Redesigning a nanobody against elongation factor 1-beta

The target is elongation factor 1-beta from Methanococcus maripaludis: MATVIAKVKVMPTSPEVDKESLKATLKELVENNDAKCRGVSDEPLAFGLYTVFVMVEMEEKEGGMDPIEEAMNALENVESAEVVELSLV

The starting nanobody, numbered sequentially along its chain: EVQLVESGGGLVQPGGSLRLSCAASGFYVSSYFMSWVRQAPGKGLEWVSYIIGSRGRTNYADSVKGRFTISRDNSKNTLYLQMNSLRAEDTASYYCARSLSASLEGAVWGQGTLVTVSS

The two are predicted to dock like this:
């Protein structure tokens, strides 16, 4: 099966969410769900909001990124998490 | 071997409905952007819809919103396009595509299935 790197776009619930704490939480979440976190970055968006991008490496499998994406969306400080791009290794 | 096989096309009257299927092999549909793209006779490719992610996040071209529904059945490794309220301008070959993003970069294509909407 192929190794896939997914770029996940994560929006915090507010500008008040601590950026570095959220990034650390996302890294741990990925690594606790049978995947490797290849990196976490952030970009300013608007009105003090920022976007976090998480690069998730995992083997292609049934269900794909669904478990990780669902777990990210369940986090209290996350407004949304969605896969926006894939790469094959 | 990665393969995509579309089916379900045919002749339908305006206002009618069809359901297209895309059977995938060699990969999991749940792991990629899965898209429908169409090509009207003598025209270029027009993106129709894609599905990705755990919530079945979908997006549609404005021309089909409210009439077409993309879905997938991960256990059958199959992508669907439900087409309702069909119009003459929907006449096209419909292609299933596996892609790495919404932009169809790196897409793998099926052979297409023809939909003809005519009175």
């Amino acid at each position: 099966m192929a190794t896939v790197i997914a770029k996940v776009k994560v929006m915090p619930t507010s500008p008040e969410v601590d950026k570095e704490s959220l990034k650390a939480t996302l890294k741990e979440l990925v690594e606790n769900n049978d995947a490797k976190c290849r990196g976490v970055s952030d970009e300013p968006l608007a009105f003090g909001l920022y976007t976090v991008f998480v690069m998730v490496e995992m083997e292609e499998k049934e269900g794909g990124m669904d478990p990780i994406e669902e777990a990210m969306n369940a986090l209290e400080n996350v407004e949304s998490a969605e896969v926006v791009e894939l790469s094959l290794v | 071997e990665v393969q995509l096989v579309e089916s379900g096309g045919g002749l339908v009257q305006p206002g009618g409905s069809l359901r297209l299927s895309c059977a995938a092999s060699g990969f999991y549909v749940s792991s990629y952007f899965m898209s429908w793209v169409r090509q009207a006779p003598g025209k270029g490719l027009e993106w129709v819809s894609y599905i990705i992610g755990s919530r079945g996040r979908t997006n549609y071209a404005d021309s089909v919103k409210g009439r077409f529904t993309i879905s997938r059945d991960n256990s059958k490794n199959t992508l669907y396009l439900q087409m309702n309220s069909l119009r003459a301008e929907d006449t096209a070959s419909y292609y299933c595509a596996r892609s790495l993003s919404a932009s169809l970069e790196g897409a793998v294509w099926g052979q297409g299935t023809l939909v003809t909407v005519s009175s």

All structures and binding outcomes here are computed predictions, and none has been measured.

Q: The binder's Arg57, in CDR2, forms a salt bridge with the target's Glu82 and a hydrogen bond to its Val83 backbone. Leu100, in CDR3, lies against the target's Leu86 and Leu88, pairing backbones with Leu86. Is it correct to say that Arg57Tyr + Leu100Ile outperforms the running best, here the starting design?

A: No, it is predicted to bind far worse. No reliable bound structure emerges. Tyrosine gives up the positive charge, and isoleucine branches next to a paired backbone, so either could be responsible.

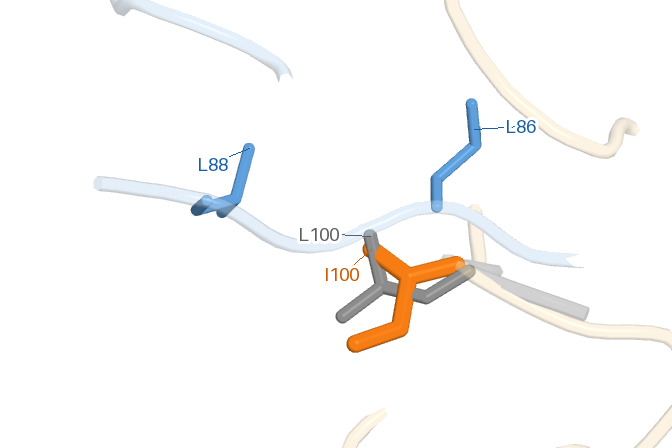
Leu100Ile beside the target's Leu86 and Leu88, with the old side chain gray, the new one orange and target residues blue. Here and below, any dashes link polar atoms that lie close in one sampled model; the discussion ignores those that don't recur across predictions.

Q: The binder's Tyr28, in CDR1, rests on the target's Met1, Glu60, Lys61 and Glu62, and its backbone hydrogen-bonds to Glu60. Leu100 meets the two target leucines. True or false: Tyr28Asn + Leu100Trp changes binding very little.

A: False; predicted binding deteriorates sharply. The model cannot place this candidate with confidence. Asparagine may cover too little surface, or tryptophan may be too bulky.

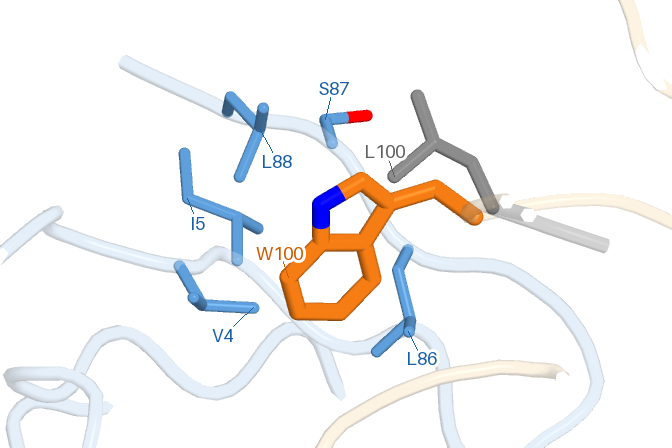
Leu100Trp, laid onto the earlier design's pose, near the target's Val4, Leu86 and Leu88.

Q: The binder's Ser30, in CDR1, touches the target's Gly63 and hydrogen-bonds to its backbone, while Ser103, in CDR3, has no lasting target contact. Should Ser30Val + Ser103Asp be avoided?

A: No, it greatly boosts predicted binding and becomes the running best. Val30 touches Gly63 without the hydrogen bond, and Asp103 makes no steady contact. The binder's Ser54 now bonds to the target's Asp66 through its side chain instead of its backbone and leaves Glu70, while the binder's Ser31 loses a bond to the target's Lys61. These contacts do not explain so large a gain, and neither replacement can be credited alone.

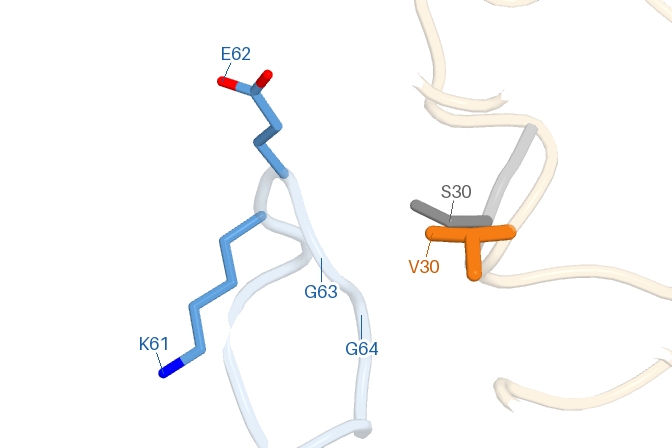
Ser30Val beside the target's Lys61, Glu62, Gly63 and Gly64.

Q: The binder's Tyr28 covers the target's Met1 and Glu60 to Glu62, and its Phe33, also in CDR1, sits on the target's Val84 and Leu86. Does Tyr28Gln + Phe33Tyr leave binding intact?

A: No, it severely impairs modelled binding. No dependable complex is found. Glutamine removes a broad ring, and tyrosine brings a hydroxyl to a nonpolar patch; either might do the damage.

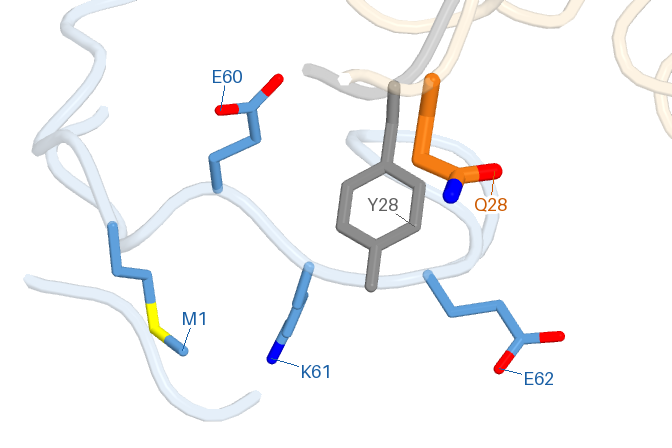
Tyr28Gln beside the target's Met1, Glu60, Lys61 and Glu62.

Q: The binder's Gly53, in CDR2, only grazes the target's Glu69. Suppose Gly53Arg were present. Would this nanobody become a poorer binder?

A: Yes, a much poorer one, by prediction. Arg53 does form a salt bridge with Glu69 and reaches the target's Val83. But the binder's Ser54 loses both hydrogen bonds to Glu69, gaining only a backbone bond to Asp66, and its Arg55 leaves the target's Asn73. The long side chain seems to displace its neighbors, costing more than the charge pair returns.

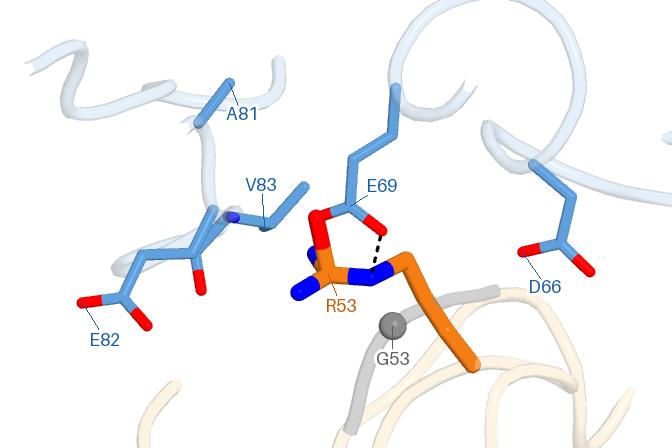
Gly53Arg among the target's Asp66, Glu69, Glu82 and Val83.

Q: The binder's Ser54, in CDR2, touches the target's helical Asp66, hydrogen-bonds to Asp66 and Glu69, and adds a backbone bond to Glu69. Compare the Ser54Ile variant with the running best: which binds more tightly?

A: The running best is predicted to, by a wide margin. Ile54 keeps the Asp66 contact and the backbone bond, but has no hydroxyl for the others. A nonpolar group probably sits poorly between two carboxylates.

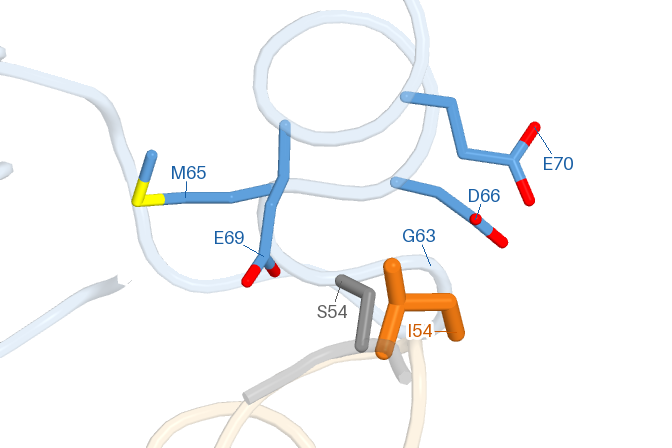
Ser54Ile beside the target's Asp66, Glu69 and Glu70.

Q: The binder's Phe33 lies on the target's Val84 and Leu86. Its Arg55, in CDR2, forms a salt bridge with the target's Glu70 and touches Asn73. Does Phe33Ser + Arg55Phe outperform the running best?

A: No, it falls far short in predicted binding. Its placement on the target is uncertain. A nonpolar contact and a charge pair are removed together, so this candidate cannot separate their costs.

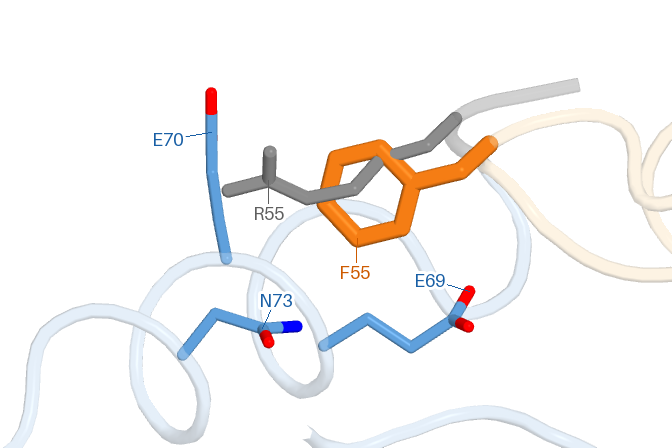
Arg55Phe beside the target's Glu69, Glu70 and Asn73.

Q: The binder's Ser31, in CDR1, touches the target's Glu60. True or false: Ser31Ile changes binding very little.

A: False; predicted binding improves, and this candidate becomes the running best. Ile31 keeps Glu60 and also reaches the target's Val4 and Gly64. Elsewhere, the binder's Ser54 settles against Glu69 and its Phe33 loses Leu86. The serine was making no hydrogen bond to the target, so a larger nonpolar side chain likely fills spare room at little cost.

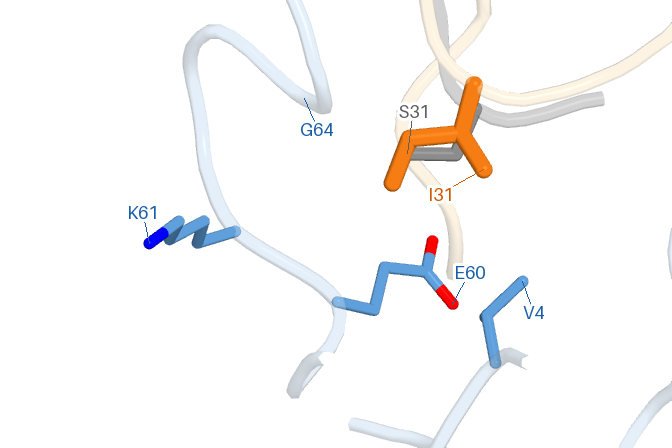
Ser31Ile among the target's Val4, Glu60, Lys61 and Gly64.

Q: The binder's Gly26, in CDR1, has no consistent contact with the target. Should Gly26Val be avoided?

A: Yes, predicted binding drops. Val26 merely brushes the target's Glu60, and the binder's Val30 loses the target's Gly63. Glycine may permit a loop shape that a branched residue disturbs.

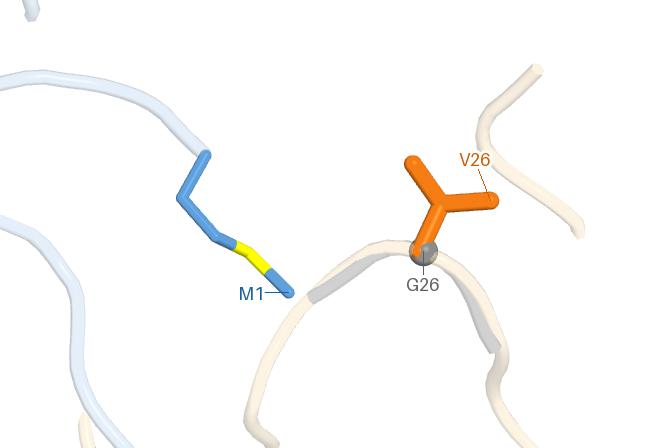
Gly26Val near the target's Met1.

Q: The binder's Tyr32, in CDR1, hydrogen-bonds to the target's Glu60 and presses against Glu60, Leu86 and Leu88. Does Tyr32Gly leave binding intact?

A: No, it is expected to impair binding badly. The model finds no convincing way to dock it. Tyrosine offers a ring to the leucines and a hydroxyl to the glutamate, and losing both presumably leaves a gap.

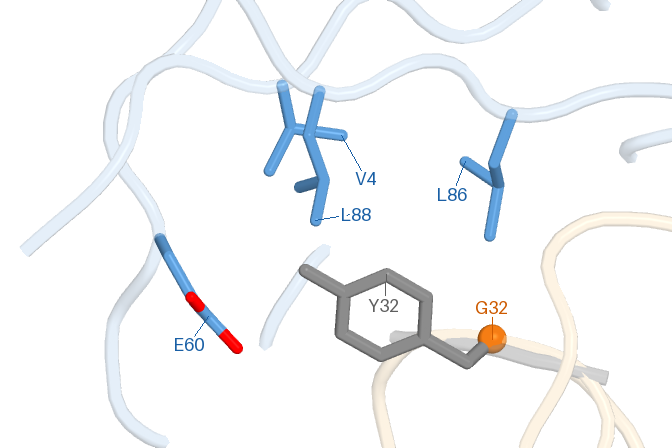
Tyr32Gly beside the target's Val4, Glu60, Leu86 and Leu88.

Q: The binder's Ser54 now touches the target's Asp66 and Glu69, bonding to Glu69 through both side chain and backbone. Suppose Ser54Lys were present. Would the nanobody bind more poorly?

A: Yes, far more poorly in the model. Lys54 touches Asp66 and bonds to it through the backbone, but loses Glu69 and forms no salt bridge. The binder's Val30, Ile52 and Arg55 also lose their packing against the target. As with isoleucine, the site seems to want a small hydroxyl, and opposite charge is no substitute.

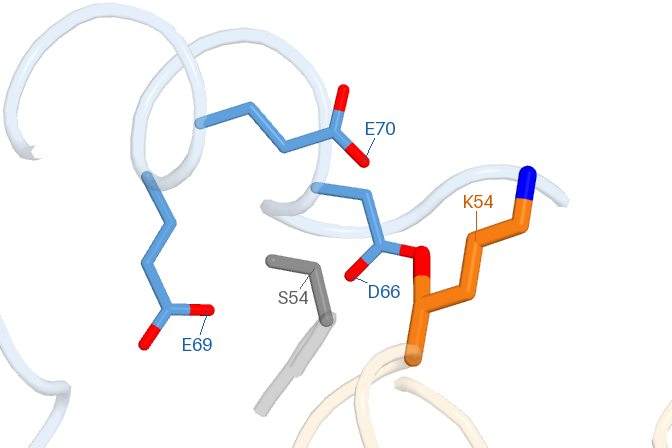
Ser54Lys beside the target's Asp66, Glu69 and Glu70.

Q: The binder's Tyr28 spans the target's Met1 and Glu60 to Glu62, while its Ser54 holds the target's Asp66 and Glu69. Which binds more tightly, the Tyr28Arg + Ser54Phe variant or the running best?

A: The prediction strongly favors the running best. Arg28 only skims Glu60 and Glu62. Phe54 keeps the Asp66 contact and the backbone bond to Glu69, but loses the side-chain bond. The binder's Val30 and Ile31 also leave the target's Gly63 and Gly64, respectively. Both replacements plausibly contribute.

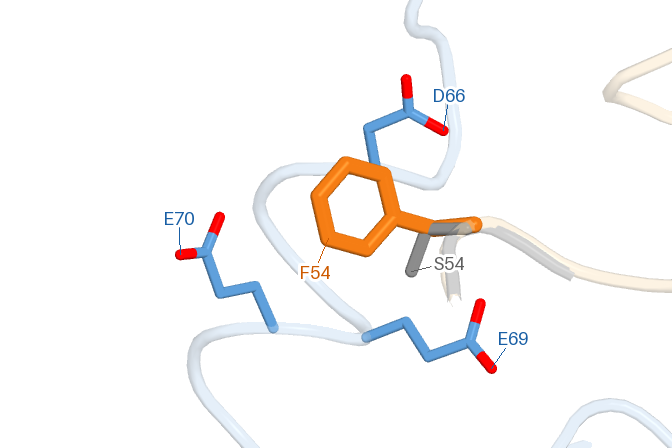
Ser54Phe beside the target's Asp66, Glu69 and Glu70.

Q: In the running best, the binder's Phe33 rests on the target's Val84. Is it correct to say that Phe33Ser alone gives a stronger binder?

A: No, its predicted binding is much weaker. No trustworthy complex results. This replacement could therefore account for the earlier drop with Arg55Phe. The ring apparently matters more than its modest contact suggests, perhaps also by supporting the binder's own loops.

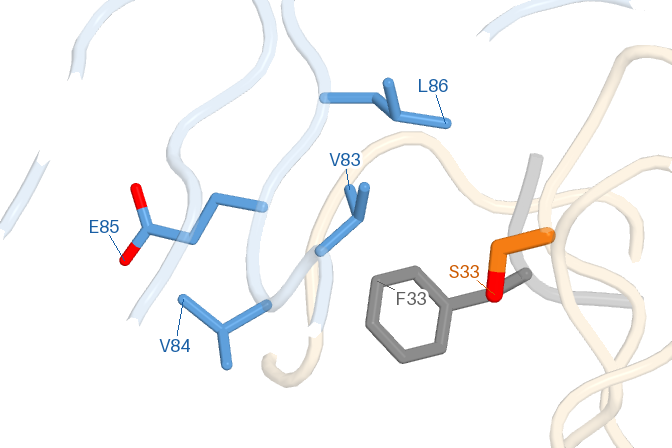
Phe33Ser beside the target's Val83, Val84, Glu85 and Leu86.

Q: The binder's Tyr32 links the target's Glu60, Leu86 and Leu88, and its Arg55 now touches and hydrogen-bonds to the target's Asn73. True or false: Tyr32Gln + Arg55Gln changes binding very little.

A: False; computed binding deteriorates greatly. The bound arrangement is unresolved. Glutamine can hydrogen-bond but lacks a ring to lay against the leucines. That fits the Tyr32Gly result, although Arg55Gln may share the blame.

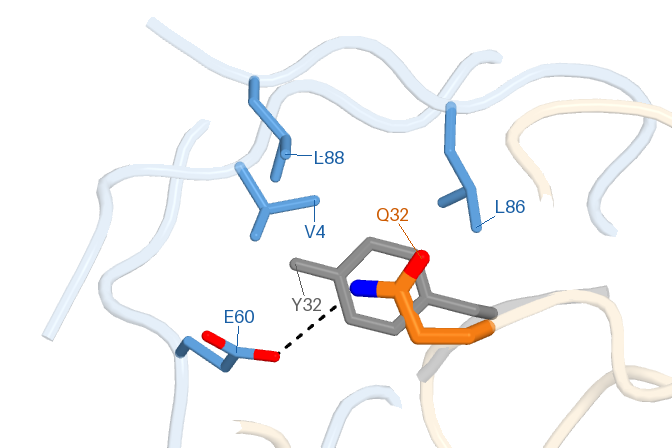
Tyr32Gln beside the target's Val4, Glu60, Leu86 and Leu88.

Q: The binder's Phe33 makes a nonpolar contact with the target's Val84. Should Phe33Ile be avoided?

A: Yes, predicted binding drops steeply. The model settles on no credible placement. Since both isoleucine and serine fare badly, nonpolar character alone seems insufficient, and the size and flat shape of the ring probably matter.

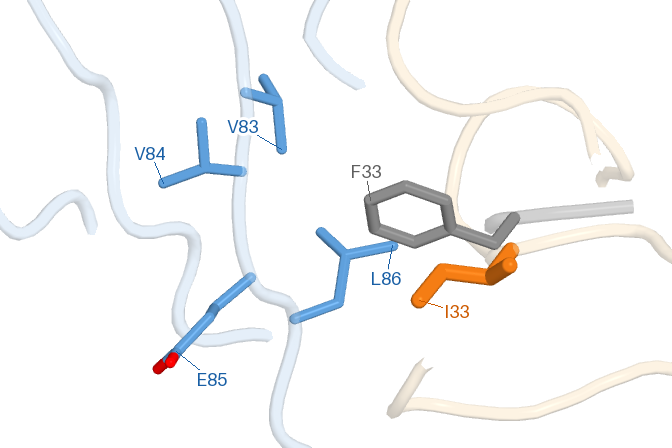
Phe33Ile beside the target's Val83, Val84, Glu85 and Leu86.

Q: The binder's Phe33 meets the target's Val84, and its Ser54 touches the target's Asp66 and bonds to Glu69. Does Phe33Arg + Ser54Asn leave binding intact?

A: No, modelled binding suffers heavily. There is no reliable structure to inspect. Arginine brings charge to a nonpolar contact, and asparagine is bulkier than serine. Both positions have proved sensitive, so the cause stays open.

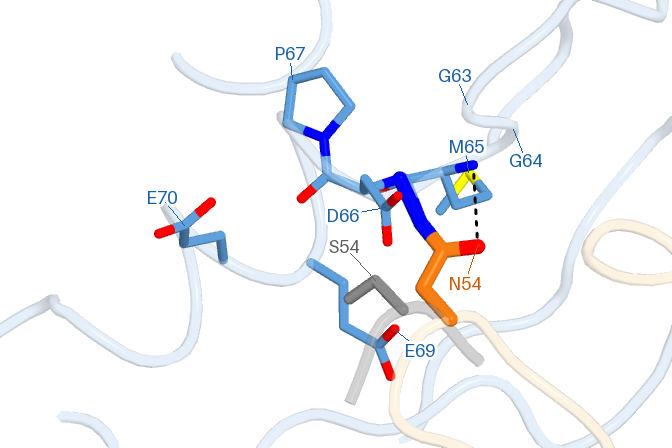
Ser54Asn beside the target's Gly63, Asp66, Glu69 and Glu70.

Q: The binder's Leu100 nestles against the target's Leu86 and Leu88, with a backbone bond to Leu86. Suppose Leu100His were present. Would this be a poorer binder?

A: Yes, it is predicted to be far poorer. It cannot be positioned with confidence. A polar ring likely matches the two leucines badly, and the pairs containing isoleucine or tryptophan here are consistent with a need for leucine's shape as well.

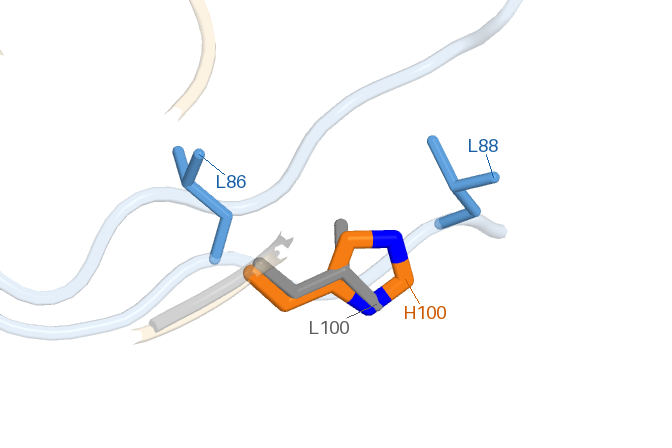
Leu100His beside the target's Leu86 and Leu88.

The best design overall carries Ser30Val + Ser31Ile + Ser103Asp. It is predicted to bind far better than the start, with moderate confidence in the modelled interface. Its sequence is: EVQLVESGGGLVQPGGSLRLSCAASGFYVVIYFMSWVRQAPGKGLEWVSYIIGSRGRTNYADSVKGRFTISRDNSKNTLYLQMNSLRAEDTASYYCARSLSADLEGAVWGQGTLVTVSS

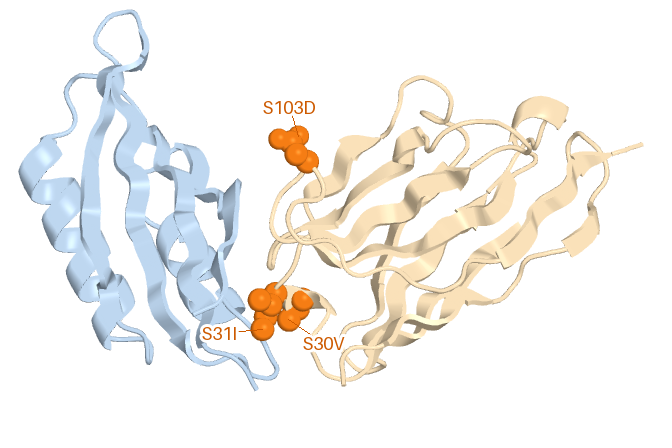
The final complex, with the target pale blue, the binder pale orange and the side chains that differ from the start as orange spheres.

What does this target want from a binder? Along its strand from Val84 to Leu88, the predictions favor closely fitting, largely nonpolar side chains: the binder's Phe33, Leu100 and Tyr32, whose hydroxyl also reaches the target's Glu60. Around the target's Val4 and its Glu60 to Gly64 loop, they favor the binder's Ile31, with Val30 and Asp103 supported only as a pair. At the target's Asp66 and Glu69, they favor the binder's small, hydrogen-bonding Ser54, with glycine beside it at position 53.

The binder's Tyr28 on the target's Glu60 loop, Arg55 at Asn73 and Arg57 at Glu82 look worth keeping, though none is replaced alone. The predictions argue against removing the rings at binder positions 32 and 33, putting a polar side chain at 100, adding bulk at 26, 53 or 54, and inserting a positive charge simply because the target is acidic nearby.